The target is a bacterial BppU N-terminal domain-containing protein.

Target sequence: MADTIRLVKGDAKPVVILTLTDESTDSALDVSPSGTTVSVRFRKANTDTLLSTINCTNVTNGTDGKVQFDFSGGILDNVDAGQYEGEVVVTTSGAGTQTVYELLSFRVRDNLT

Starting nanobody, numbered sequentially along the chain like the target: QVQLQESGGGLVQAGGSLRLSCAASGRTFSLNVMGWFRQAPGKEREFVAAVSLIGGSTYYADSVKGRFTISRDNAKNTVFLQMNSLKPEDTAVYYCAGQRFSIFNFDEEDYDYWGKGTQVTVSS

Co-folded model of the target and the binder:
């Protein structure tokens, strides 16, 4: 449970902050370069169906590797309760795509009302 | 990874003060929130206080609000808990905890890193 982000069906929150890591240097991944995008490919666990590609924005200037996203735009409106995953993808213009090794884990519950 | 080490615990009389410290080491850049939980004998571990390492916002359990103050140093590697007007009910093992994701929650399930704890004993 410590690595699982808890979500409520129909919410636009929480705001999630990730700290991206450069494994080769064991430090924060600098995402400040122009043309760098960070996204989260959100899907129900154990399925092939992509539910959303969630765009991240930098929390500061990007040199600290901290990016944020939320579930605005109705991403959680029509999901079932259960386990979900997010694949973090970093793309830098002209340098290609980097998939972050560790998947984000989410647990969605129905709202109480 | 991240290691958390508490210090500053001890024995104090009711009405007294203590200051706890938590030093973080390792991949400290990955932490976004640090906080304190406590566990009294025979009870579940409960939230005490937290601080965002990005924006500096602080949060407190109702039972300690006004008596305890959480703070951090400018290097963002150390967090402090100033405990004033201590009561016997504050007797517990105090744990430092840290979150990688800034999901601002009071549940221990959302904290990824934990210290070994430091004992605080408040005598009457």
């Amino acid at each position: 449970m410590a690595d699982t982000i808890r979500l409520v069906k129909g919410d636009a929150k929480p705001v999630v902050i990730l700290t991206l890591t450069d494994e080769s240097t064991d430090s924060a991944l600098d995402v400040s370069p122009s043309g760098t995008t960070v996204s989260v490919r959100f899907r129900k666990a154990n399925t092939d169906t992509l539910l959303s590609t969630i765009n991240c924005t930098n929390v500061t200037n990007g040199t600290d590797g901290k990016v944020q996203f939320d579930f605005s735009g109705g991403i959680l409106d029509n999901v079932d309760a259960g386990q979900y995953e997010g694949e973090v993808v970093v793309t830098t213009s002209g340098a290609g795509t980097q998939t972050v090794y560790e998947l984000l884990s989410f647990r969605v519950r129905d709202n109480l009302t | 990874q991240v290691q958390l080490q508490e210090s500053g615990g001890g024995l104090v009389q009711a009405g007294g003060s203590l200051r706890l410290s938590c030093a973080a080491s390792g991949r400290t850049f990955s932490l976004n929130v640090m906080g304190w939980f406590r566990q009294a004998p025979g009870k579940e571990r409960e939230f005490v206080a937290a601080v965002s390492l990005i924006g500096g916002s602080t949060y407190y359990a109702d039972s300690v609000k006004g008596r305890f103050t959480i703070s951090r140093d400018n290097a963002k590697n150390t967090v402090f808990l100033q405990m004033n007007s201590l009561k016997p009910e504050d007797t517990a093992v105090y744990y430092c905890a840290g979150q990688r994701f800034s999901i601002f929650n009071f549940d221990e399930e959302d904290y990824d890193y934990w210290g070994k704890g430091t004992q605080v004993t408040v005598s009457s």

All structures and binding effects described here are computed, and none has been measured.

## Step 1: CDR1 and CDR2

What does N32P/L53G do to the starting design?

Result: It is predicted to weaken binding greatly, leaving no reliable pose. The binder's Asn32 packs against target Ile17 and hydrogen-bonds to that residue's backbone and to Lys66, bonds that proline's side chain cannot make. Binder Leu53 has no stable target contact, but glycine could loosen CDR2, so either mutation may contribute. The starting design remains the incumbent.

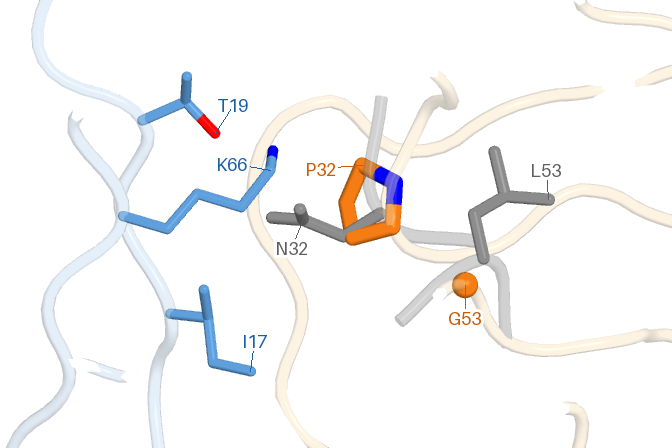
N32P/L53G overlaid on the earlier pose near Ile17, Thr19 and Lys66, with old side chains gray, new ones orange and target residues blue. Throughout, dashed lines are the polar contacts of just the one model drawn; the text goes by what most predictions agree on, which may be fewer bonds.

## Step 2: Positions 29, 102 and 110

How does F29W/S102D/D110Q compare?

Result: The modelled interface improves, and this becomes the incumbent. In CDR1, Trp29 keeps phenylalanine's packing on target Asp26, Ser27 and Ala28, though not on Thr19 and Thr21. In CDR3, Asp102 rests on target Ile17 as serine did, while Gln110 trades a salt bridge with target Arg6 for a hydrogen bond to Thr4's backbone.

Nearby, binder Phe101 gains a backbone-to-backbone hydrogen bond with target Ile17, and binder Ile103 reaches target Val16. CDR3 may sit better against these strands, but no single mutation can be credited.

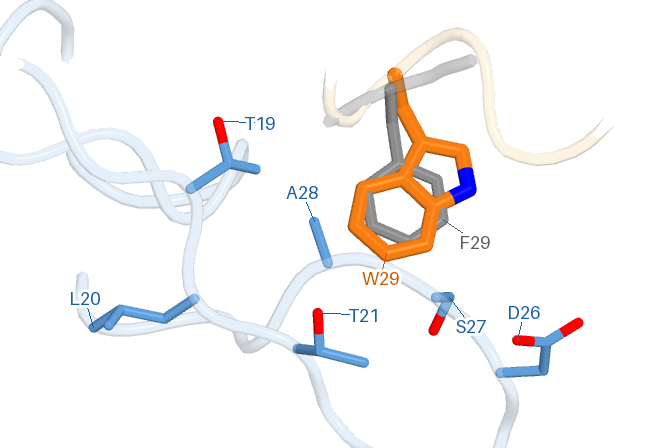
F29W beside target Thr19, Thr21, Asp26, Ser27 and Ala28.

## Step 3: Charge at position 27

What follows from R27E?

Result: The design ranks far lower and is dropped. Arg27 in the binder's CDR1 forms salt bridges with target Glu23 and Asp26, whereas the variant cannot be placed with confidence. Glutamate probably turns attraction to this acidic loop into repulsion.

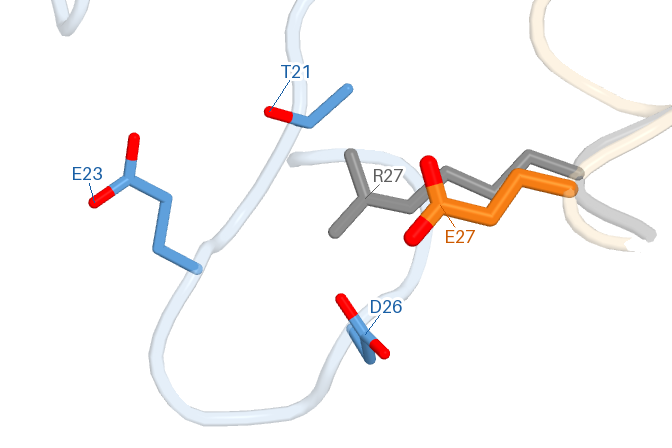
R27E near target Thr21, Glu23 and Asp26.

## Step 4: Positions 106 and 112

What is the effect of F106Y/D112S in CDR3?

Result: The pair is expected to help and joins the incumbent. Binder Asp112 only grazes target Asp3, while Ser112 hydrogen-bonds to it. Replacing a like charge with a neutral donor plausibly suits that acid. Neither phenylalanine nor tyrosine at binder position 106 makes lasting contact, although an indirect contribution remains possible.

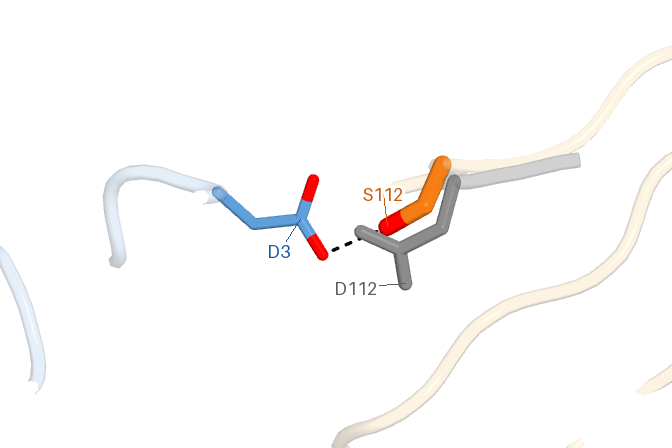
D112S beside target Asp3.

## Step 5: A ring at position 32

How does N32Y fare?

Result: The modelled interface deteriorates sharply, and the mutation is discarded. In the incumbent, Asn32 packs on target Ile17 and hydrogen-bonds to Thr19 and Lys66. No dependable pose emerges with tyrosine, suggesting that its ring cannot reproduce the fit and bonding of the compact amide.

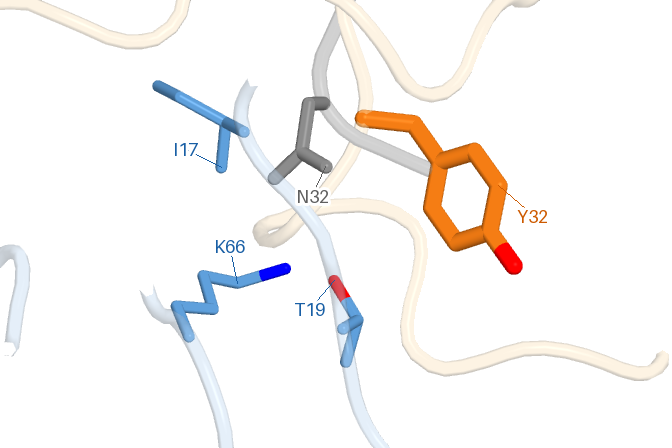
N32Y overlaid on the earlier pose near target Ile17, Thr19 and Lys66.

## Step 6: Positions 29, 101 and 109

What happens with W29L/F101S/E109L?

Result: Binding is predicted to weaken greatly, so the incumbent stays. The variant has no trustworthy pose, but the old contacts suggest several costs. Serine cannot fill the space where binder Phe101 packs on target Asp3, Ile5, Val16 and Leu18. Leu29 offers the target's Asp26–Ala28 loop less surface than tryptophan, and Leu109 cannot keep glutamate's salt bridge to target Arg107.

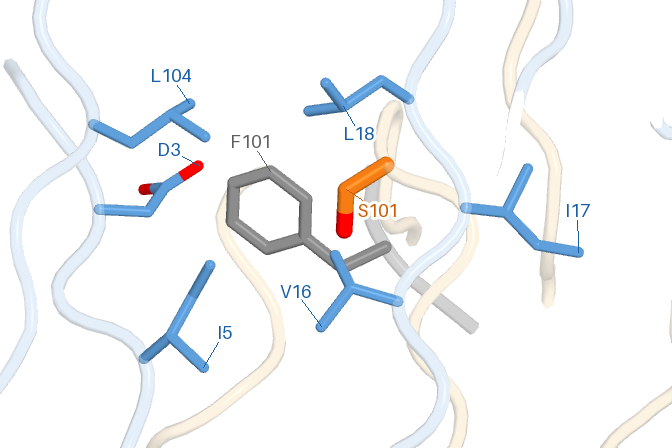
F101S overlaid on the earlier pose among target Asp3, Ile5, Val16, Leu18 and Leu104.

## Step 7: Three charged positions

Where does R27P/R100S/E109K rank?

Result: It ranks far below the incumbent, with its placement unresolved. The mutations remove the partners for three sets of salt bridges: binder Arg27 with target Glu23 and Asp26, binder Arg100 with target Asp3 and Glu102, and binder Glu109 with target Arg107. Lost charge pairing is a likely cause, though the shares cannot be separated.

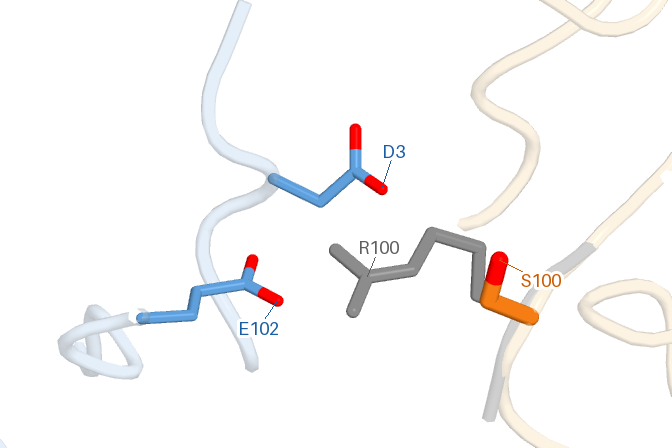
R100S overlaid on the earlier pose near target Asp3 and Glu102.

## Step 8: One mutation in each CDR

What does R27K/I54V/D102N bring?

Result: The combination is expected to hurt and is not kept. Binder Lys27 still pairs with target Asp26 but loses Glu23, perhaps because its amine spans two acids less easily than arginine's broad head. Binder Val54 retains target Ile17 and Lys66 but no longer reaches Val59. Binder Asn102 packs on Ile17 as aspartate did. This step alone cannot show which change matters.

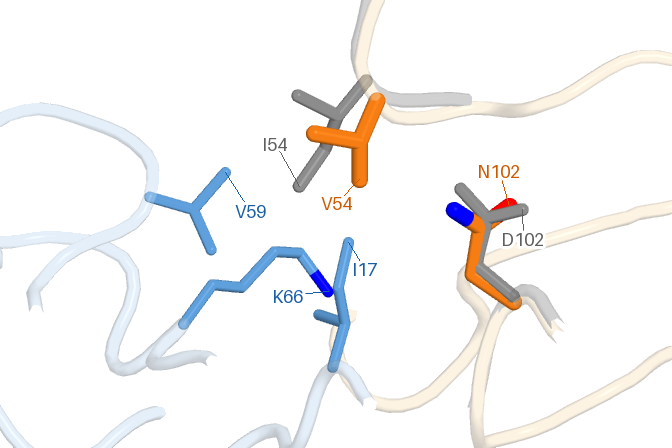
I54V/D102N near target Ile17, Val59 and Lys66.

## Step 9: Positions 32, 101 and 110

How does the interface respond to N32S/F101K/Q110T?

Result: Predicted binding weakens severely, no convincing pose is found, and the incumbent stands. Lysine would bring a charge to the largely hydrophobic target patch under binder Phe101. Serine may be too short for binder Asn32's bonds to target Thr19 and Lys66. Binder Gln110 only brushes target Thr4, Ile5 and Arg6 in this incumbent, making its replacement a less obvious cause.

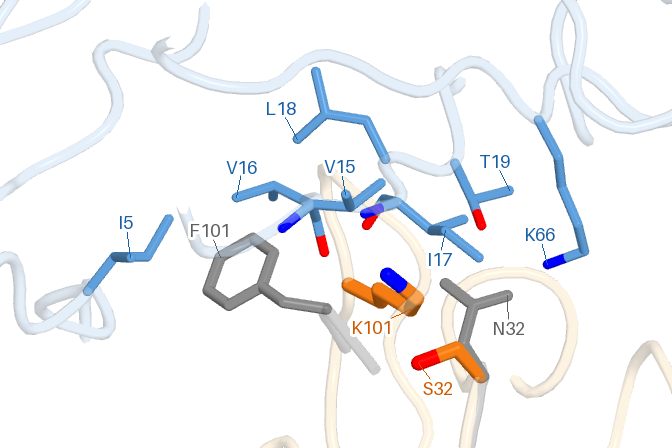
F101K/N32S overlaid on the earlier pose near target Ile5, Val16, Ile17, Leu18, Thr19 and Lys66.

## Step 10: Histidine at position 101

What does F101H do on its own?

Result: It ranks lower and is set aside. Binder His101 keeps the backbone pairing with target Ile17, adds another hydrogen bond to that backbone, and still packs on Ile5 and Val16. However, it loses target Asp3 and Leu18, and binder Leu31 loses a backbone hydrogen bond to target Lys66. The extra bond apparently does not make up for a smaller, more polar ring on a greasy surface.

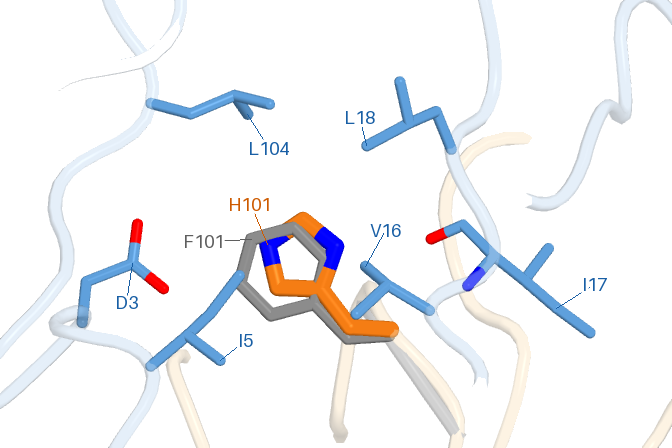
F101H among target Asp3, Ile5, Val16, Ile17 and Leu18.

## Step 11: Positions 101, 107 and 112

What comes of F101P/D107A/S112D?

Result: These mutations are expected to hurt badly and are rejected, with no clear pose to inspect. Proline at binder position 101 lacks both the aromatic ring and a backbone NH, so it could disturb packing and the pairing with target Ile17. Binder Ala107 cannot keep aspartate's salt bridge to target Arg6, and binder Asp112 restores a like charge beside target Asp3.

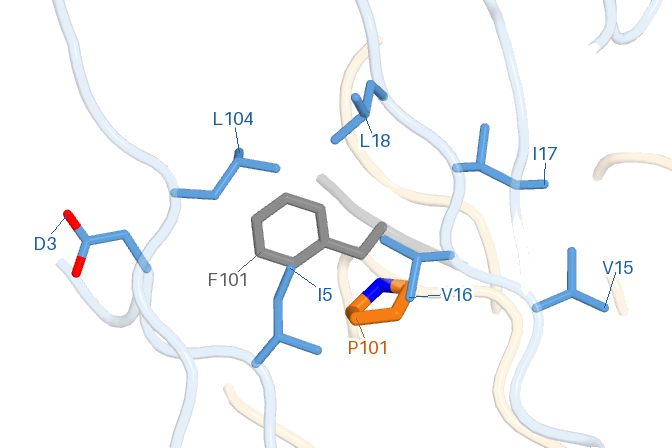
F101P among target Ile5, Val16, Ile17, Leu18 and Leu104.

## Step 12: Positions 32 and 103

How does N32F/I103K perform?

Result: The modelled interface deteriorates greatly, and the incumbent is retained. The variant's position on the target is uncertain. Phenylalanine has no polar group to replace binder Asn32's bonds to target Thr19 and Lys66. Lysine would put a charge where binder Ile103 lies against hydrophobic target Ile5, Pro14 and Val16. Either could explain the drop.

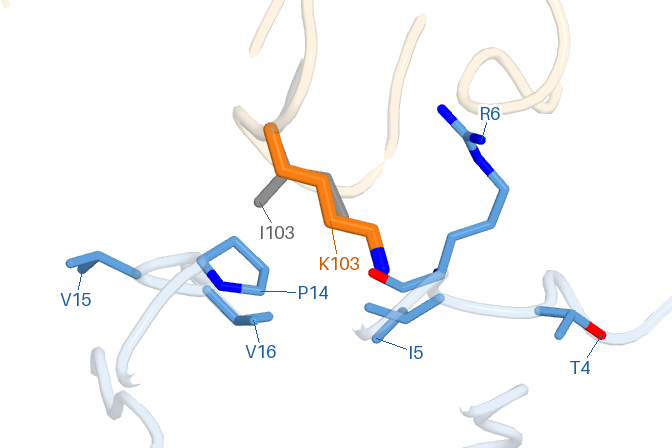
I103K overlaid on the earlier pose near target Ile5, Arg6, Pro14 and Val16.

## Step 13: Positions 104, 107 and 112

What changes with F104Y/D107N/S112I?

Result: Binding is predicted to weaken, and the mutations are left behind. Binder Tyr104 keeps phenylalanine's packing on target Pro14 and adds a hydrogen bond to Arg6's backbone, while binder Trp29 gains target Thr19 and Thr21. Against that, binder Asn107 only skims Arg6 where aspartate formed a salt bridge, and binder Ile112 packs on target Asp3 without serine's hydrogen bond. The polar losses may outweigh the gains.

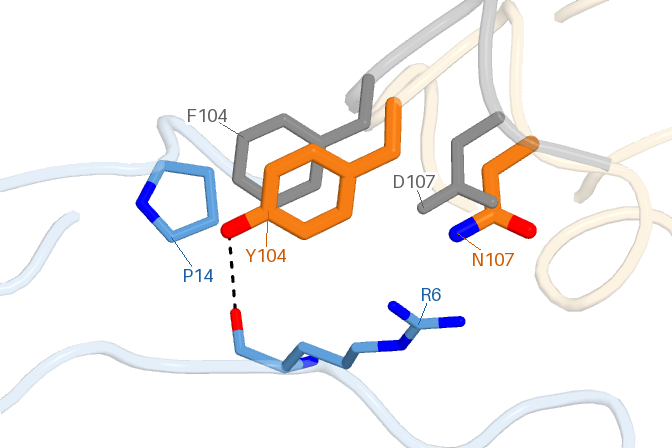
F104Y/D107N beside target Arg6 and Pro14.

## Step 14: Positions 28, 29 and 54

Where does T28K/W29L/I54L leave the design?

Result: It ranks much lower, lacks a credible pose and is not adopted. Binder Thr28 has no persistent target contact to lose. Leu29 would shrink the surface that tryptophan lays on target Asp26, Ser27 and Ala28, and Leu54 shifts the branching of a side chain touching target Ile17, Val59 and Lys66. W29L also featured in the steep fall of step 6, but it was not isolated in either case.

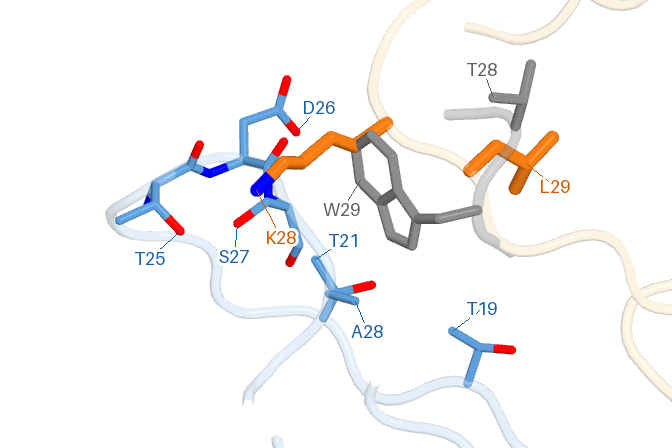
W29L/T28K overlaid on the earlier pose near target Thr19, Thr21, Asp26, Ser27 and Ala28.

## Step 15: Two CDR3 rings

What is the outcome of F101W/F104M?

Result: A large weakening of binding is predicted, so the incumbent holds. Binder Trp101 packs on target Asp3, Ile5, Leu18 and Leu104, but loses Val16 and the backbone bond to Ile17. The larger ring may push CDR3 off that strand. Binder Met104 also gives up target Pro14 and makes only marginal contact with Arg6. Binder Trp29 again picks up target Thr19 and Thr21, evidently without compensating.

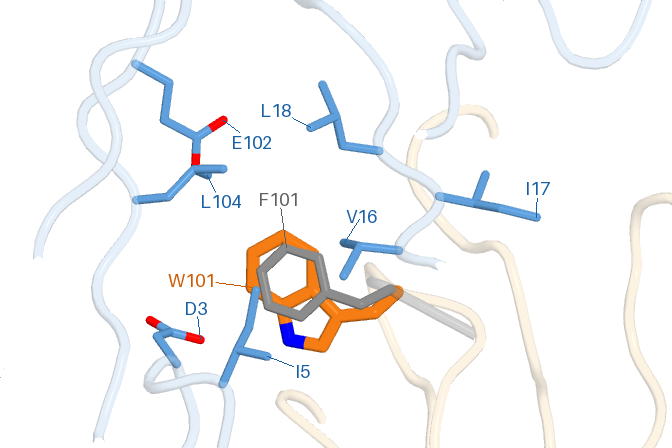
F101W among target Asp3, Ile5, Val16, Ile17, Leu18 and Leu104.

## Step 16: Valine at position 54

What does I54V do alone?

Result: It is predicted to strengthen binding and enters the incumbent. Binder Val54 keeps target Ile17 and Lys66 while releasing Val59, and binder Trp29 gains packing on target Thr19 and Thr21. The shorter side chain may let the loops settle better, but Trp29 gained the same contacts in lower-ranking variants, so they do not fully explain the result. The decline in step 8 now points toward R27K, D102N or the combination.

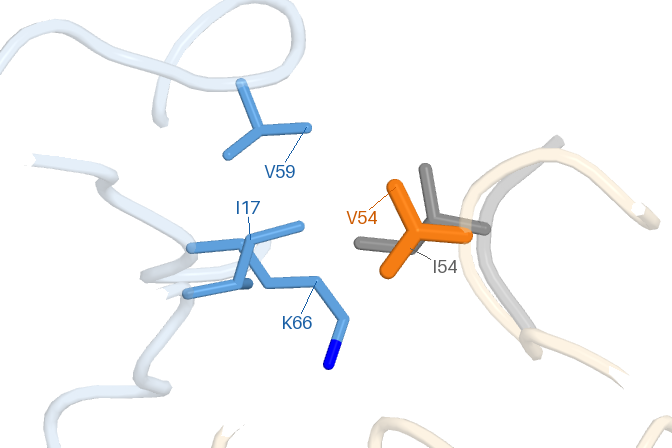
I54V near target Ile17, Val59 and Lys66.

## What the target wants

The best design carries F29W/I54V/S102D/F106Y/D110Q/D112S. It ranks far above the start, and its predicted interface is moderately confident.

Final sequence: QVQLQESGGGLVQAGGSLRLSCAASGRTWSLNVMGWFRQAPGKEREFVAAVSLVGGSTYYADSVKGRFTISRDNAKNTVFLQMNSLKPEDTAVYYCAGQRFDIFNYDEEQYSYWGKGTQVTVSS

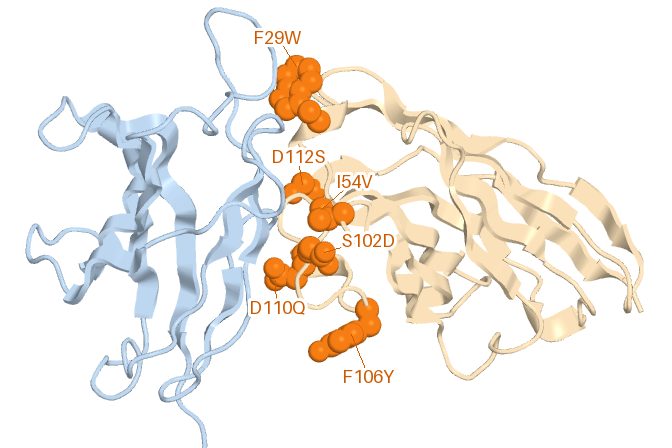
The final complex, with the target pale blue, the binder pale orange and side chains that differ from the start as orange spheres.

The predictions favor a hydrophobic center in the binder's CDR3. Phe101 covers target Ile5, Val16, Leu18 and Leu104 and pairs with Ile17's backbone, while Ile103 and Phe104 extend the packing to target Pro14. Every variant replacing Phe101 ranks lower, though only histidine was tested alone.

In CDR1 and CDR2, they favor a large aromatic at binder position 29 against the target's Asp26–Ala28 loop, asparagine at 32 bonding to target Thr19 and Lys66, and a compact valine at 54 against target Ile17 and Lys66.

Around this center, they favor matched charges: binder Arg27 with target Glu23 and Asp26, binder Arg100 with target Glu102, and binder Asp107 and Glu109 with target Arg6. Neutral polar residues appear to suit binder positions 110 and 112, which bond to target Thr4 and Asp3.

The clearest changes to avoid are glutamate at binder position 27, tyrosine at 32 and histidine at 101. With less certainty, the predictions also disfavor removing the arginines' salt bridges, replacing Trp29 with leucine, or putting a charge into the hydrophobic center.